Target, a nuclear transport factor 2 family protein from Alphaproteobacteria: MVSRRQTLIAAGAAMAAGPALGQSVAAPAVKPEHAKYAAEIAAAQACLDAFMTAFNARDIAAYEATFNFPHVRFASGKVTVINPGFHKPEMFTTGALSDWDHSAWQRRDVIHAGADKVHIDTRFARYRKDGSVIGGFDSIYIVTRQDGRWGIQGRSSFAP

Starting design, a 70-residue minibinder: MSGKSFDEKVREFKEGLRTKPPREFADEASKLFDQMIAIAQREGDEELFKQATVLLIAMLDKLKEAERRS

Predicted complex (target, then binder):
């Protein structure tokens, strides 16, 4: 009979094939039911990669370059229309981000895909400089192709 | 599909949300959303963008829950 410790070590070894602590998970394998749109899904997931990289770098120009505009964010009981120039440098050091060091994707599962739109069920975590977790937040991301370019068009977010 | 008003598309979307399983409605919902966004863009009306997006989010919430149960 395999002990619980041996089973946990084996499961931990499988878990260790995943991302390092505080590092984003990779885009998951494309589900069979989405296979027709594998290229579109890859492009949409690349937008999420660019989004996270730019946000962690505090690079507003790169961050907004991951969007399609107008961008609609539903969060904190509000529906906000975001246009170019909305984001200001102070956002990274005030309010909900005052103790924030970086974020990482924990889940990024495609739930619906088409030729010009991909919908992704996500979770990301926010971390402090010492590696402790501020919190984890579920969201849905709406990623669209406009004029040959993929960008994040909207999101429903539990992140403050 | 010809010339339906934004409000007619909202009614179609809401009816599909009410009467159809999310997996069966998702593609139709996506097309209705695109049509509503096209109208919002032509009219330059940000409130229409908000309305269309809220409906799409509602469909996606249902689809997400159906995916988690299957």
């Amino acid at each position: 009979m395999v002990s619980r410790r041996q089973t946990l070590i084996a499961a931990g070894a499988a878990m260790a094939a995943g991302p390092a602590l505080g590092q984003s998970v990779a885009a998951p394998a494309v589900k069979p039911e989405h296979a027709k749109y594998a290229a579109e899904i890859a492009a949409a997931q690349a937008c999420l990669d660019a989004f996270m990289t730019a946000f962690n770098a505090r690079d507003i120009a790169a961050y907004e370059a991951t969007f399609n505009f107008p961008h609609v964010r539903f969060a904190s009981g509000k529906v906000t229309v975001i246009n170019p120039g909305f984001h200001k440098p102070e956002m990274f050091t005030t309010g909900a981000l005052s103790d924030w060091d970086h974020s990482a994707w924990q889940r990024r599962d495609v739930i619906h895909a088409g030729a010009d739109k991909v919908h992704i069920d996500t979770r990301f975590a926010r971390y402090r400089k010492d590696g402790s977790v501020i919190g984890g937040f579920d969201s849905i991301y709406i990623v669209t192709r406009q004029d040959g370019r993929w960008g994040i068009q909207g999101r429903s977010s539990f992140a403050p | 599909m010809s010339g339906k008003s934004f409000d007619e598309k909202v009614r179609e979307f809401k009816e599909g949300l009410r009467t159809k399983p999310p997996r069966e409605f998702a593609d139709e919902a996506s097309k209705l959303f695109d049509q509503m966004i096209a109208i919002a863009q032509r009219e330059g009306d940000e409130e229409l963008f908000k309305q269309a997006t809220v409906l799409l989010i509602a469909m996606l919430d249902k689809l997400k829950e159906a995916e988690r149960r299957s």

The site lies mostly on the target's β-strands, where hydrophobic residues such as Val72, Phe74, Ile140 and Ile142 are accompanied by polar His112, Lys117, His119 and Asp121. The binder meets it with helices 2 and 3. All structures and binding effects here come from computation, not measurement. Each variant is built on and compared with the reference, the best design so far, which at first is the starting design.

Q: Binder Ala26, in helix 2, rests against target His112. If you tried A26I, what outcome for binding would you anticipate?

A: A large predicted decline. The variant has no reliable bound structure, but isoleucine may be too bulky for the space beside the histidine.

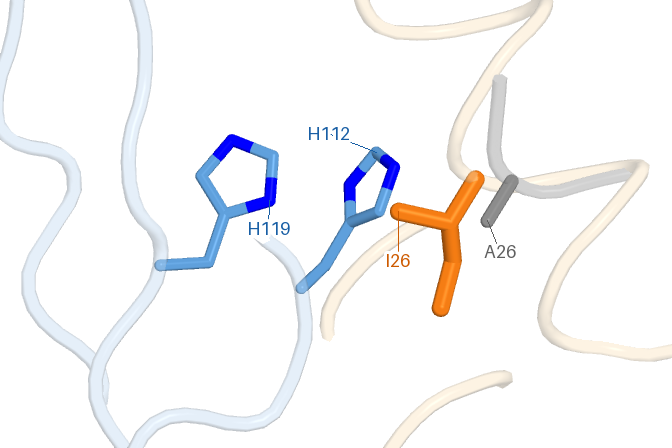
A26I laid onto the reference pose near target His112 and His119, with the old side chain gray, the new one orange and target residues blue. Only one of the repeated predictions is pictured each time, with dashes for its possible hydrogen bonds; the text counts only contacts that most of the models share.

Q: Binder Leu56, in helix 3, touches target His119 and Ile142. Assuming L56V were built, would it be expected to beat the reference?

A: Probably not; it is predicted to fall far short. Its placement is uncertain. Valine is shorter and less suited to helices, and either could loosen the packing.

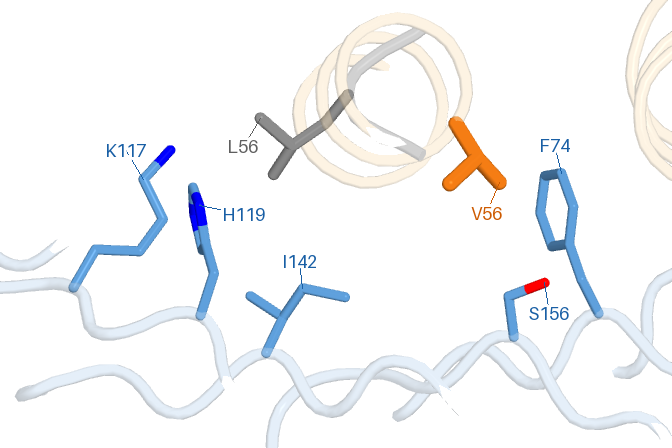
L56V with target Phe74, His119 and Ile142.

Q: Binder Lys50, in helix 3, lies across target Val79 and Val81. Should I expect K50R to boost binding?

A: No, expect a steep decline. No convincing complex emerges. Since the charge is kept, the trouble may be the shape of arginine's broad tip.

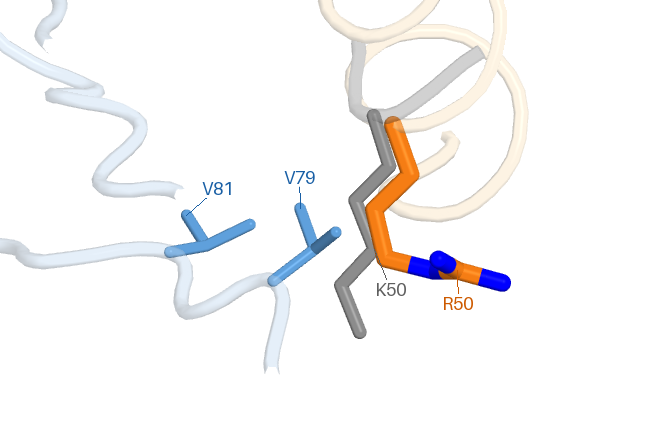
K50R overlaid on the reference pose beside target Val79 and Val81.

Q: Binder Arg68, in helix 3, forms a salt bridge with target Asp121 but sits near the like charge of target Arg107. How is R68N predicted to bind compared with the reference?

A: More weakly, in the model, and with unclear contacts. Losing the salt bridge may cost more than easing the repulsion gains.

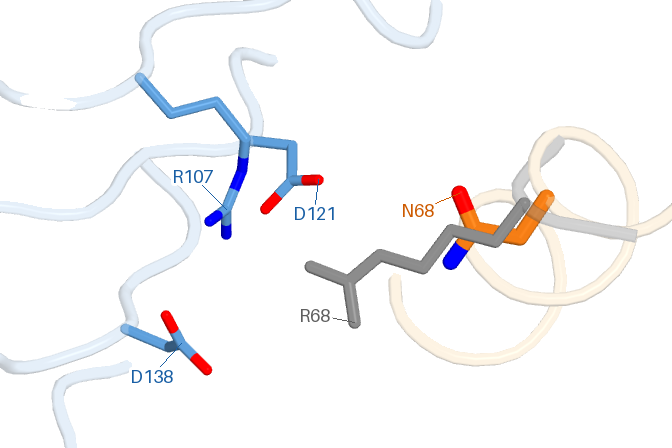
R68N with target Arg107, Asp121 and Asp138.

Q: Binder Leu63, in helix 3, leans on target His112. True or false: with L63F, predicted binding no longer matches that of the reference.

A: True, it is predicted to bind far less well. The binder cannot be placed with confidence; perhaps the rigid ring crowds the histidine.

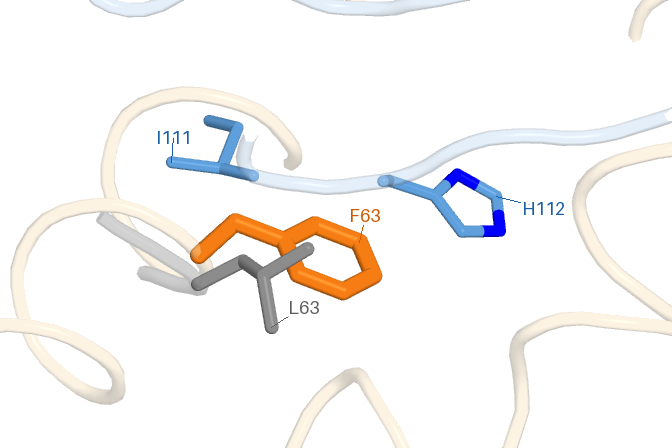
L63F superimposed on the reference pose near target Ile111 and His112.

Q: Binder Ala26 meets target His112 with just a methyl side chain. Could you tell me whether A26T improves the computed affinity?

A: No, computed affinity drops sharply, and the bound arrangement is unresolved. Threonine and isoleucine both branch next to the backbone, which this helical position may not accommodate.

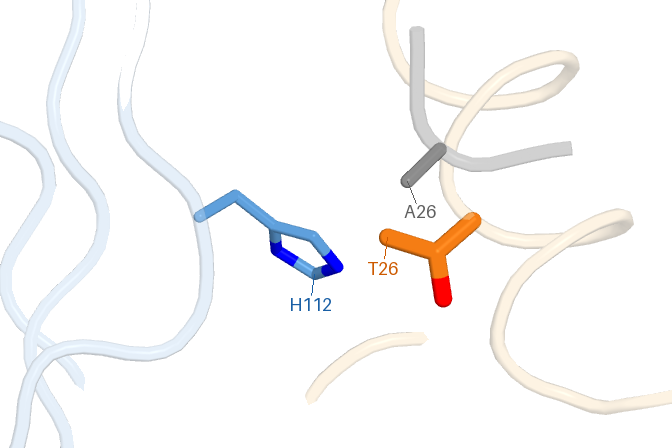
A26T beside target His112.

Q: Binder Ser30, in helix 2, hydrogen-bonds to target Lys117, while binder Glu67, in helix 3, lies near the like charge of target Glu33. What would you anticipate from S30E with E67L?

A: A large decline in predicted binding. There is no dependable structure to inspect, and this pair alone cannot show which mutation is responsible.

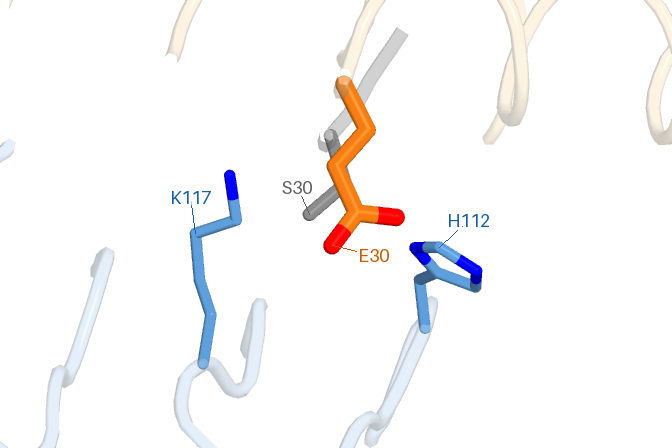
S30E with target His112 and Lys117.

Q: Suppose only E67L were made, removing the binder's acid near target Glu33. Would it beat the reference in predicted binding?

A: Probably not; it ranks far below, again without a trustworthy pose. Removing a repulsion sounds helpful, and the contacts do not explain the loss.

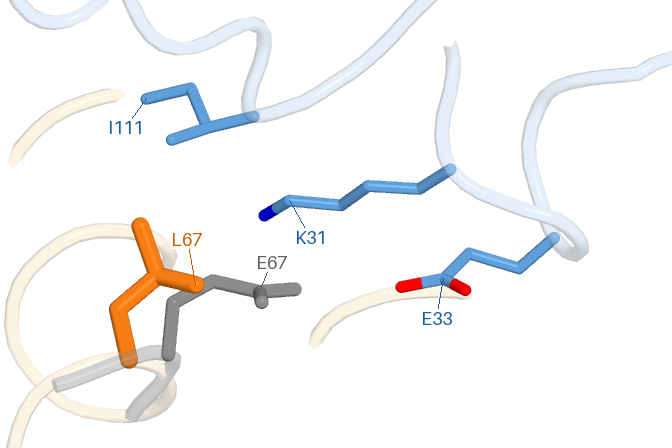
E67L laid onto the reference pose near target Lys31, Glu33 and Ile111.

Q: Binder Asp61, in helix 3, only grazes target Ile140. Should I expect D61M to boost binding?

A: Yes, a boost is predicted. Met61 settles against Ile140, and binder Lys50 gains a hydrogen bond to the backbone of target Val79. A flexible, nonpolar side chain probably suits the isoleucine better than a short acid does. This variant becomes the reference.

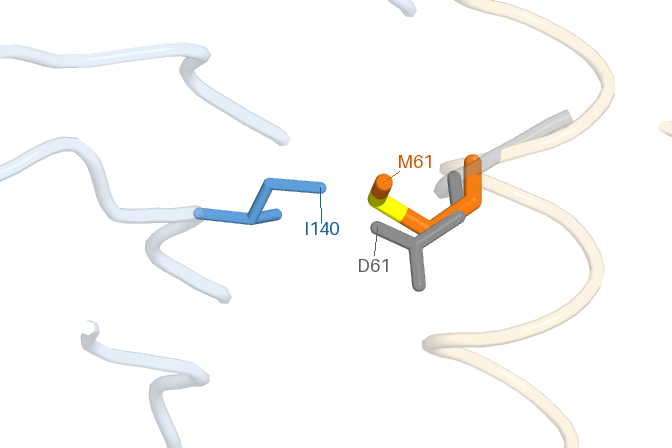
D61M beside target Ile140.

Q: In helix 3, binder Glu46 contacts target Val81, and binder Val54 just brushes target Val79. How is a variant with E46D and V54E expected to bind?

A: Far more weakly than the reference, by prediction. Asp46 still touches Val81, Glu54 meets target Phe74, and binder Ser30 gains a backbone hydrogen bond to target Lys117. Pressing a charge against an aromatic ring may be costly, though neither mutation is tested alone.

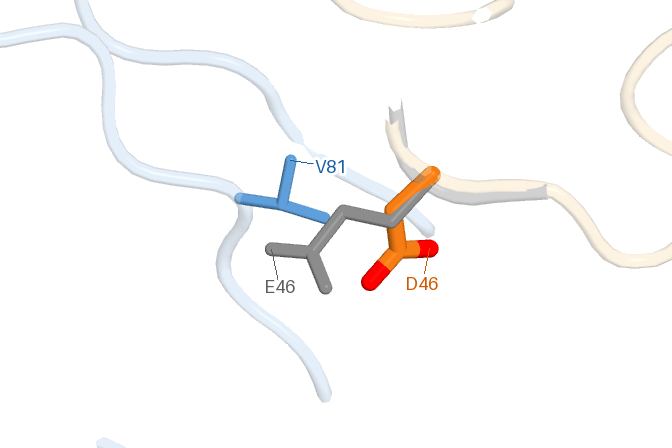
E46D beside target Val81.

Q: Binder Lys50 lies on target Val79 and Val81 and hydrogen-bonds to the Val79 backbone. True or false: K50L weakens predicted binding.

A: True, and by a wide margin. Leu50 touches both valines plus target Val72, while binder Phe49 reaches Val72 and binder Val54 reaches target Phe74. Leucine's side chain cannot make the hydrogen bond, however, and the extra packing apparently does not compensate.

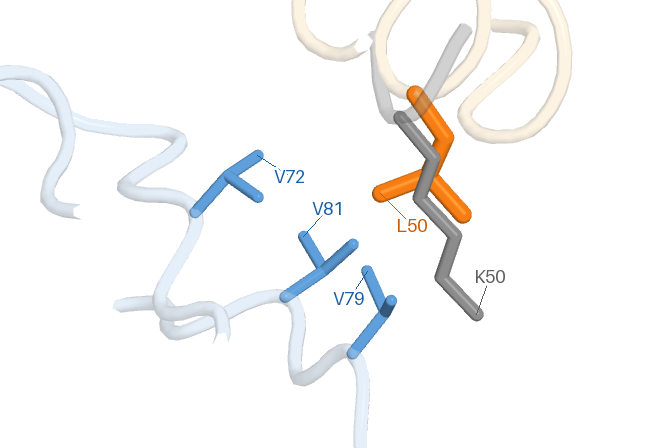
K50L with target Val72, Val79 and Val81.

Q: Binder Leu60, in helix 3, nestles among target Ile111, His119, Ile140 and Ile142, while binder Lys50 holds target Val79 and Val81. Could you tell me whether K50R with L60I improves modelled affinity?

A: No, modelled affinity falls greatly, and no clear binding mode appears. K50R was already damaging alone, so the effect of L60I remains unknown.

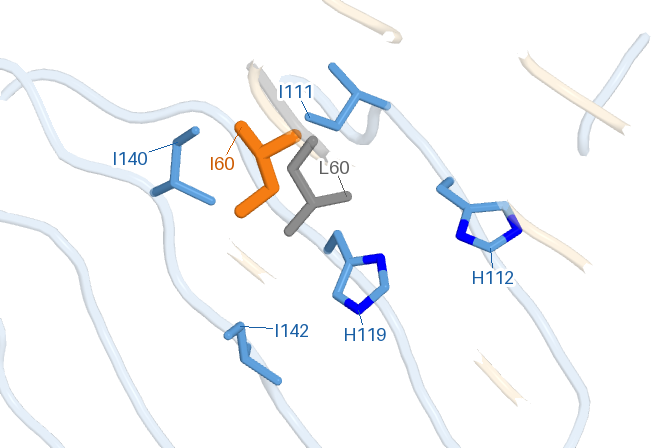
L60I overlaid on the reference pose among target Ile111, His119, Ile140 and Ile142.

Q: Binder Ile37, in helix 2, makes no consistent contact with the target. If you tried I37W, what would you anticipate?

A: A large improvement in predicted binding. Trp37 reaches target Pro70, Val72 and Gln153, its broad ring probably covering surface that isoleucine left open. I37W joins D61M in the reference.

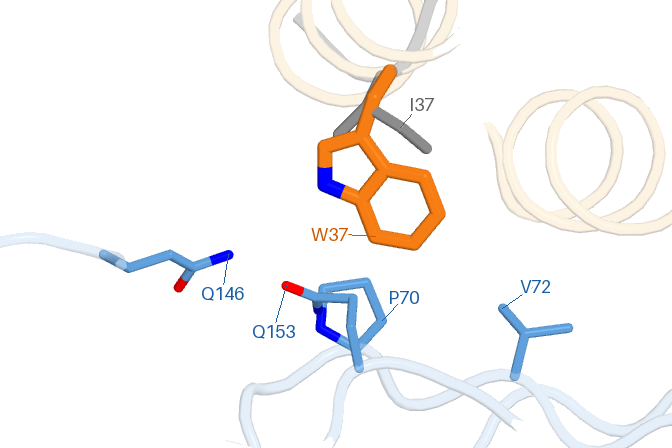
I37W with target Pro70, Val72 and Gln153.

Q: Binder Lys64, in helix 3, runs along target Ile111, Asp121 and Ile140 and forms a salt bridge with Asp121. Would K64F be expected to beat the reference?

A: Probably not; the prediction puts it far behind and leaves its position in doubt. Lysine offers both a nonpolar stem and a charged tip, whereas phenylalanine could cover the aspartate without pairing with it.

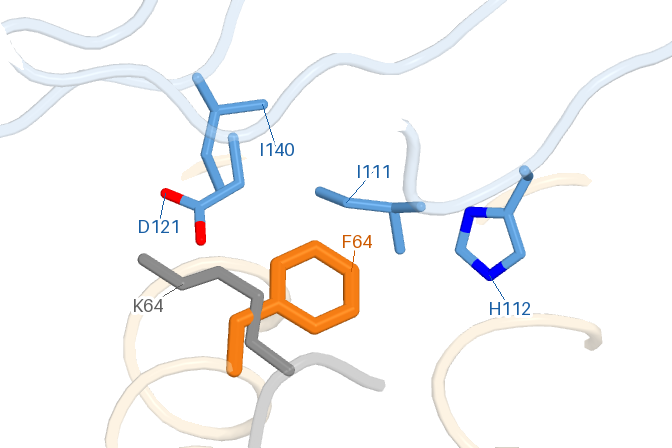
K64F with target Ile111, Asp121 and Ile140.

Q: Binder Leu56 still sits against target His119 and Ile142. Should I expect L56F to boost binding?

A: No, expect a large decline. Phe56 keeps both partners and adds target Lys117; binder Leu60 picks up target Ile142, and binder Glu67 comes near the like-charged target Glu33. These contacts offer no clear explanation, but with valine also faring poorly, leucine's size and shape seem to matter.

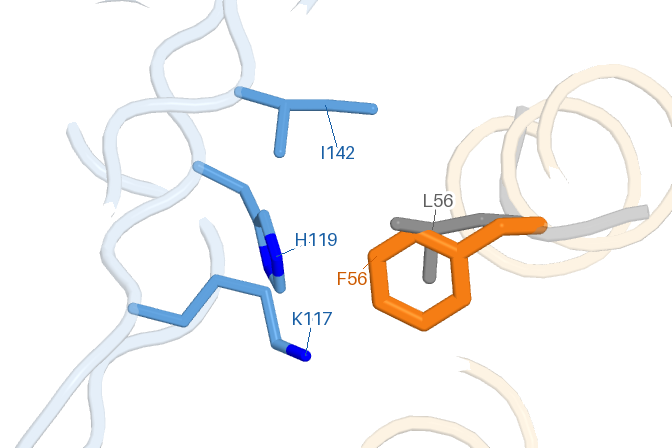
L56F with target Lys117, His119 and Ile142.

Q: Binder Ser30 hydrogen-bonds to target Lys117, and binder Glu67 currently has no stable target partner. How is a variant with S30D and E67L predicted to bind?

A: More tightly than the reference, in the model. Asp30 touches target Lys117 and His119 and hydrogen-bonds to the latter, Leu67 meets target Ile111, and binder Leu60 gains target Ile142. A short acid may suit the lysine and histidine, and leucine the nonpolar isoleucine. E67L fared badly alone and with S30E, but the background has since changed, so neither mutation can take sole credit. Both enter the reference.

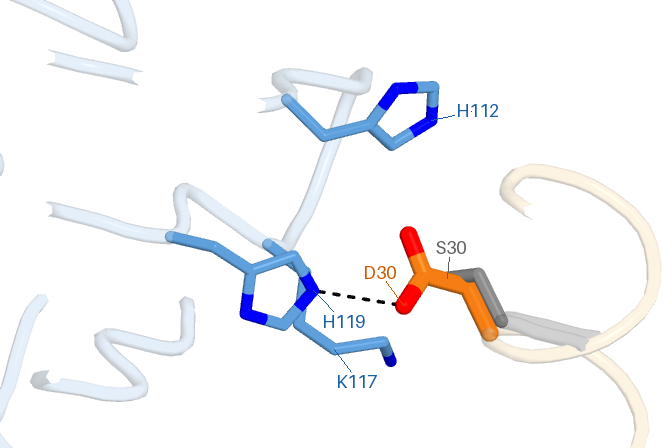
S30D with target His112, Lys117 and His119.

Q: Binder Asp30 contacts target Lys117 and hydrogen-bonds to target His119. True or false: with D30Y, the binder is expected to bind less well than the reference.

A: True, the predicted loss is large. Tyr30 still touches Lys117 and hydrogen-bonds to both target His112 and His119, while binder Lys64 gains target Ile111 and is no longer close to target Arg107. These seemingly favorable changes do not explain the result; added bulk or lost charge might.

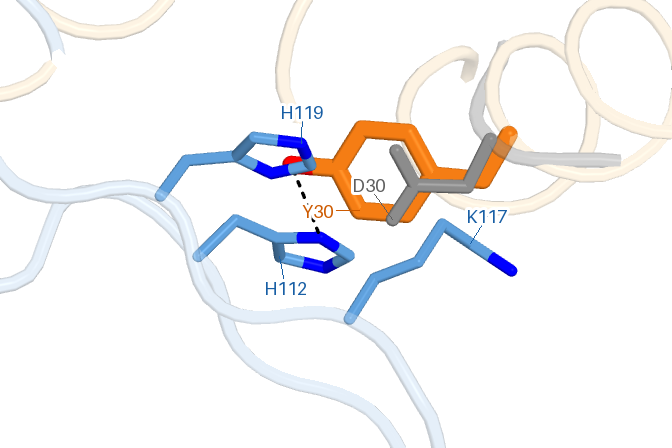
D30Y with target His112, Lys117 and His119.

Q: In helix 3, binder Phe49 covers target Pro70, and binder Leu67 touches target Ile111. Could you tell me whether F49R with L67F improves predicted affinity?

A: No, predicted affinity drops steeply, and the complex is too uncertain to read. Arginine may be a poor partner for proline, or the new ring may fit badly; the effects cannot be separated.

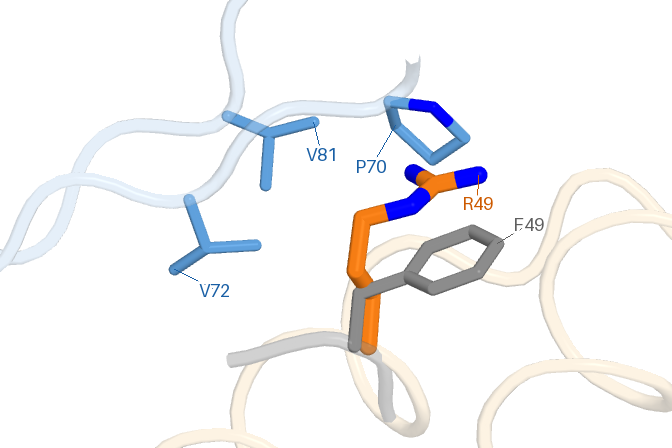
F49R superimposed on the reference pose near target Pro70, Val72 and Val81.

The best design overall carries S30D, I37W, D61M and E67L, ranks far above the start and has a confidently predicted interface.

Its sequence is: MSGKSFDEKVREFKEGLRTKPPREFADEADKLFDQMWAIAQREGDEELFKQATVLLIAMLMKLKEALRRS

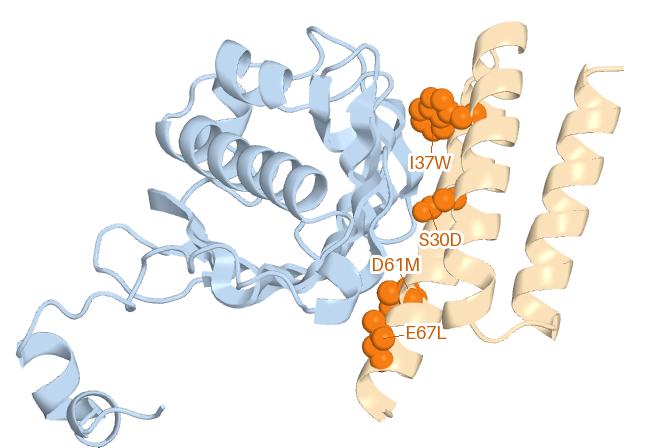
The final complex, with the target pale blue, the binder pale orange and side chains that differ from the start as orange spheres.

The predictions favor a binder that covers this target's nonpolar surface with closely fitting side chains. Binder Trp37, over target Pro70 and Val72, and binder Met61, on target Ile140, each help as single mutations. Binder Phe49, Leu56, Ile57, Leu60 and Leu63 supply much of the remaining packing, with leucine preferred to the alternatives tried at 56 and 63.

The favored polar contacts are equally specific. Binder Lys50 hydrogen-bonds to the target Val79 backbone, and binder Asp27 to target His112. Binder Asp34 and Lys64 pair with target Lys117 and Asp121, respectively. Binder Asp30, at target His119, and binder Leu67, on target Ile111, are supported only as a pair.

On the binder, the predictions argue against branching at Ala26, aromatic rings at 30, 56, 63 or 64, and replacing Lys50, even with arginine. They favor added bulk where the target was scarcely reached, and extra contacts at an already fitted position are no guarantee of a better design.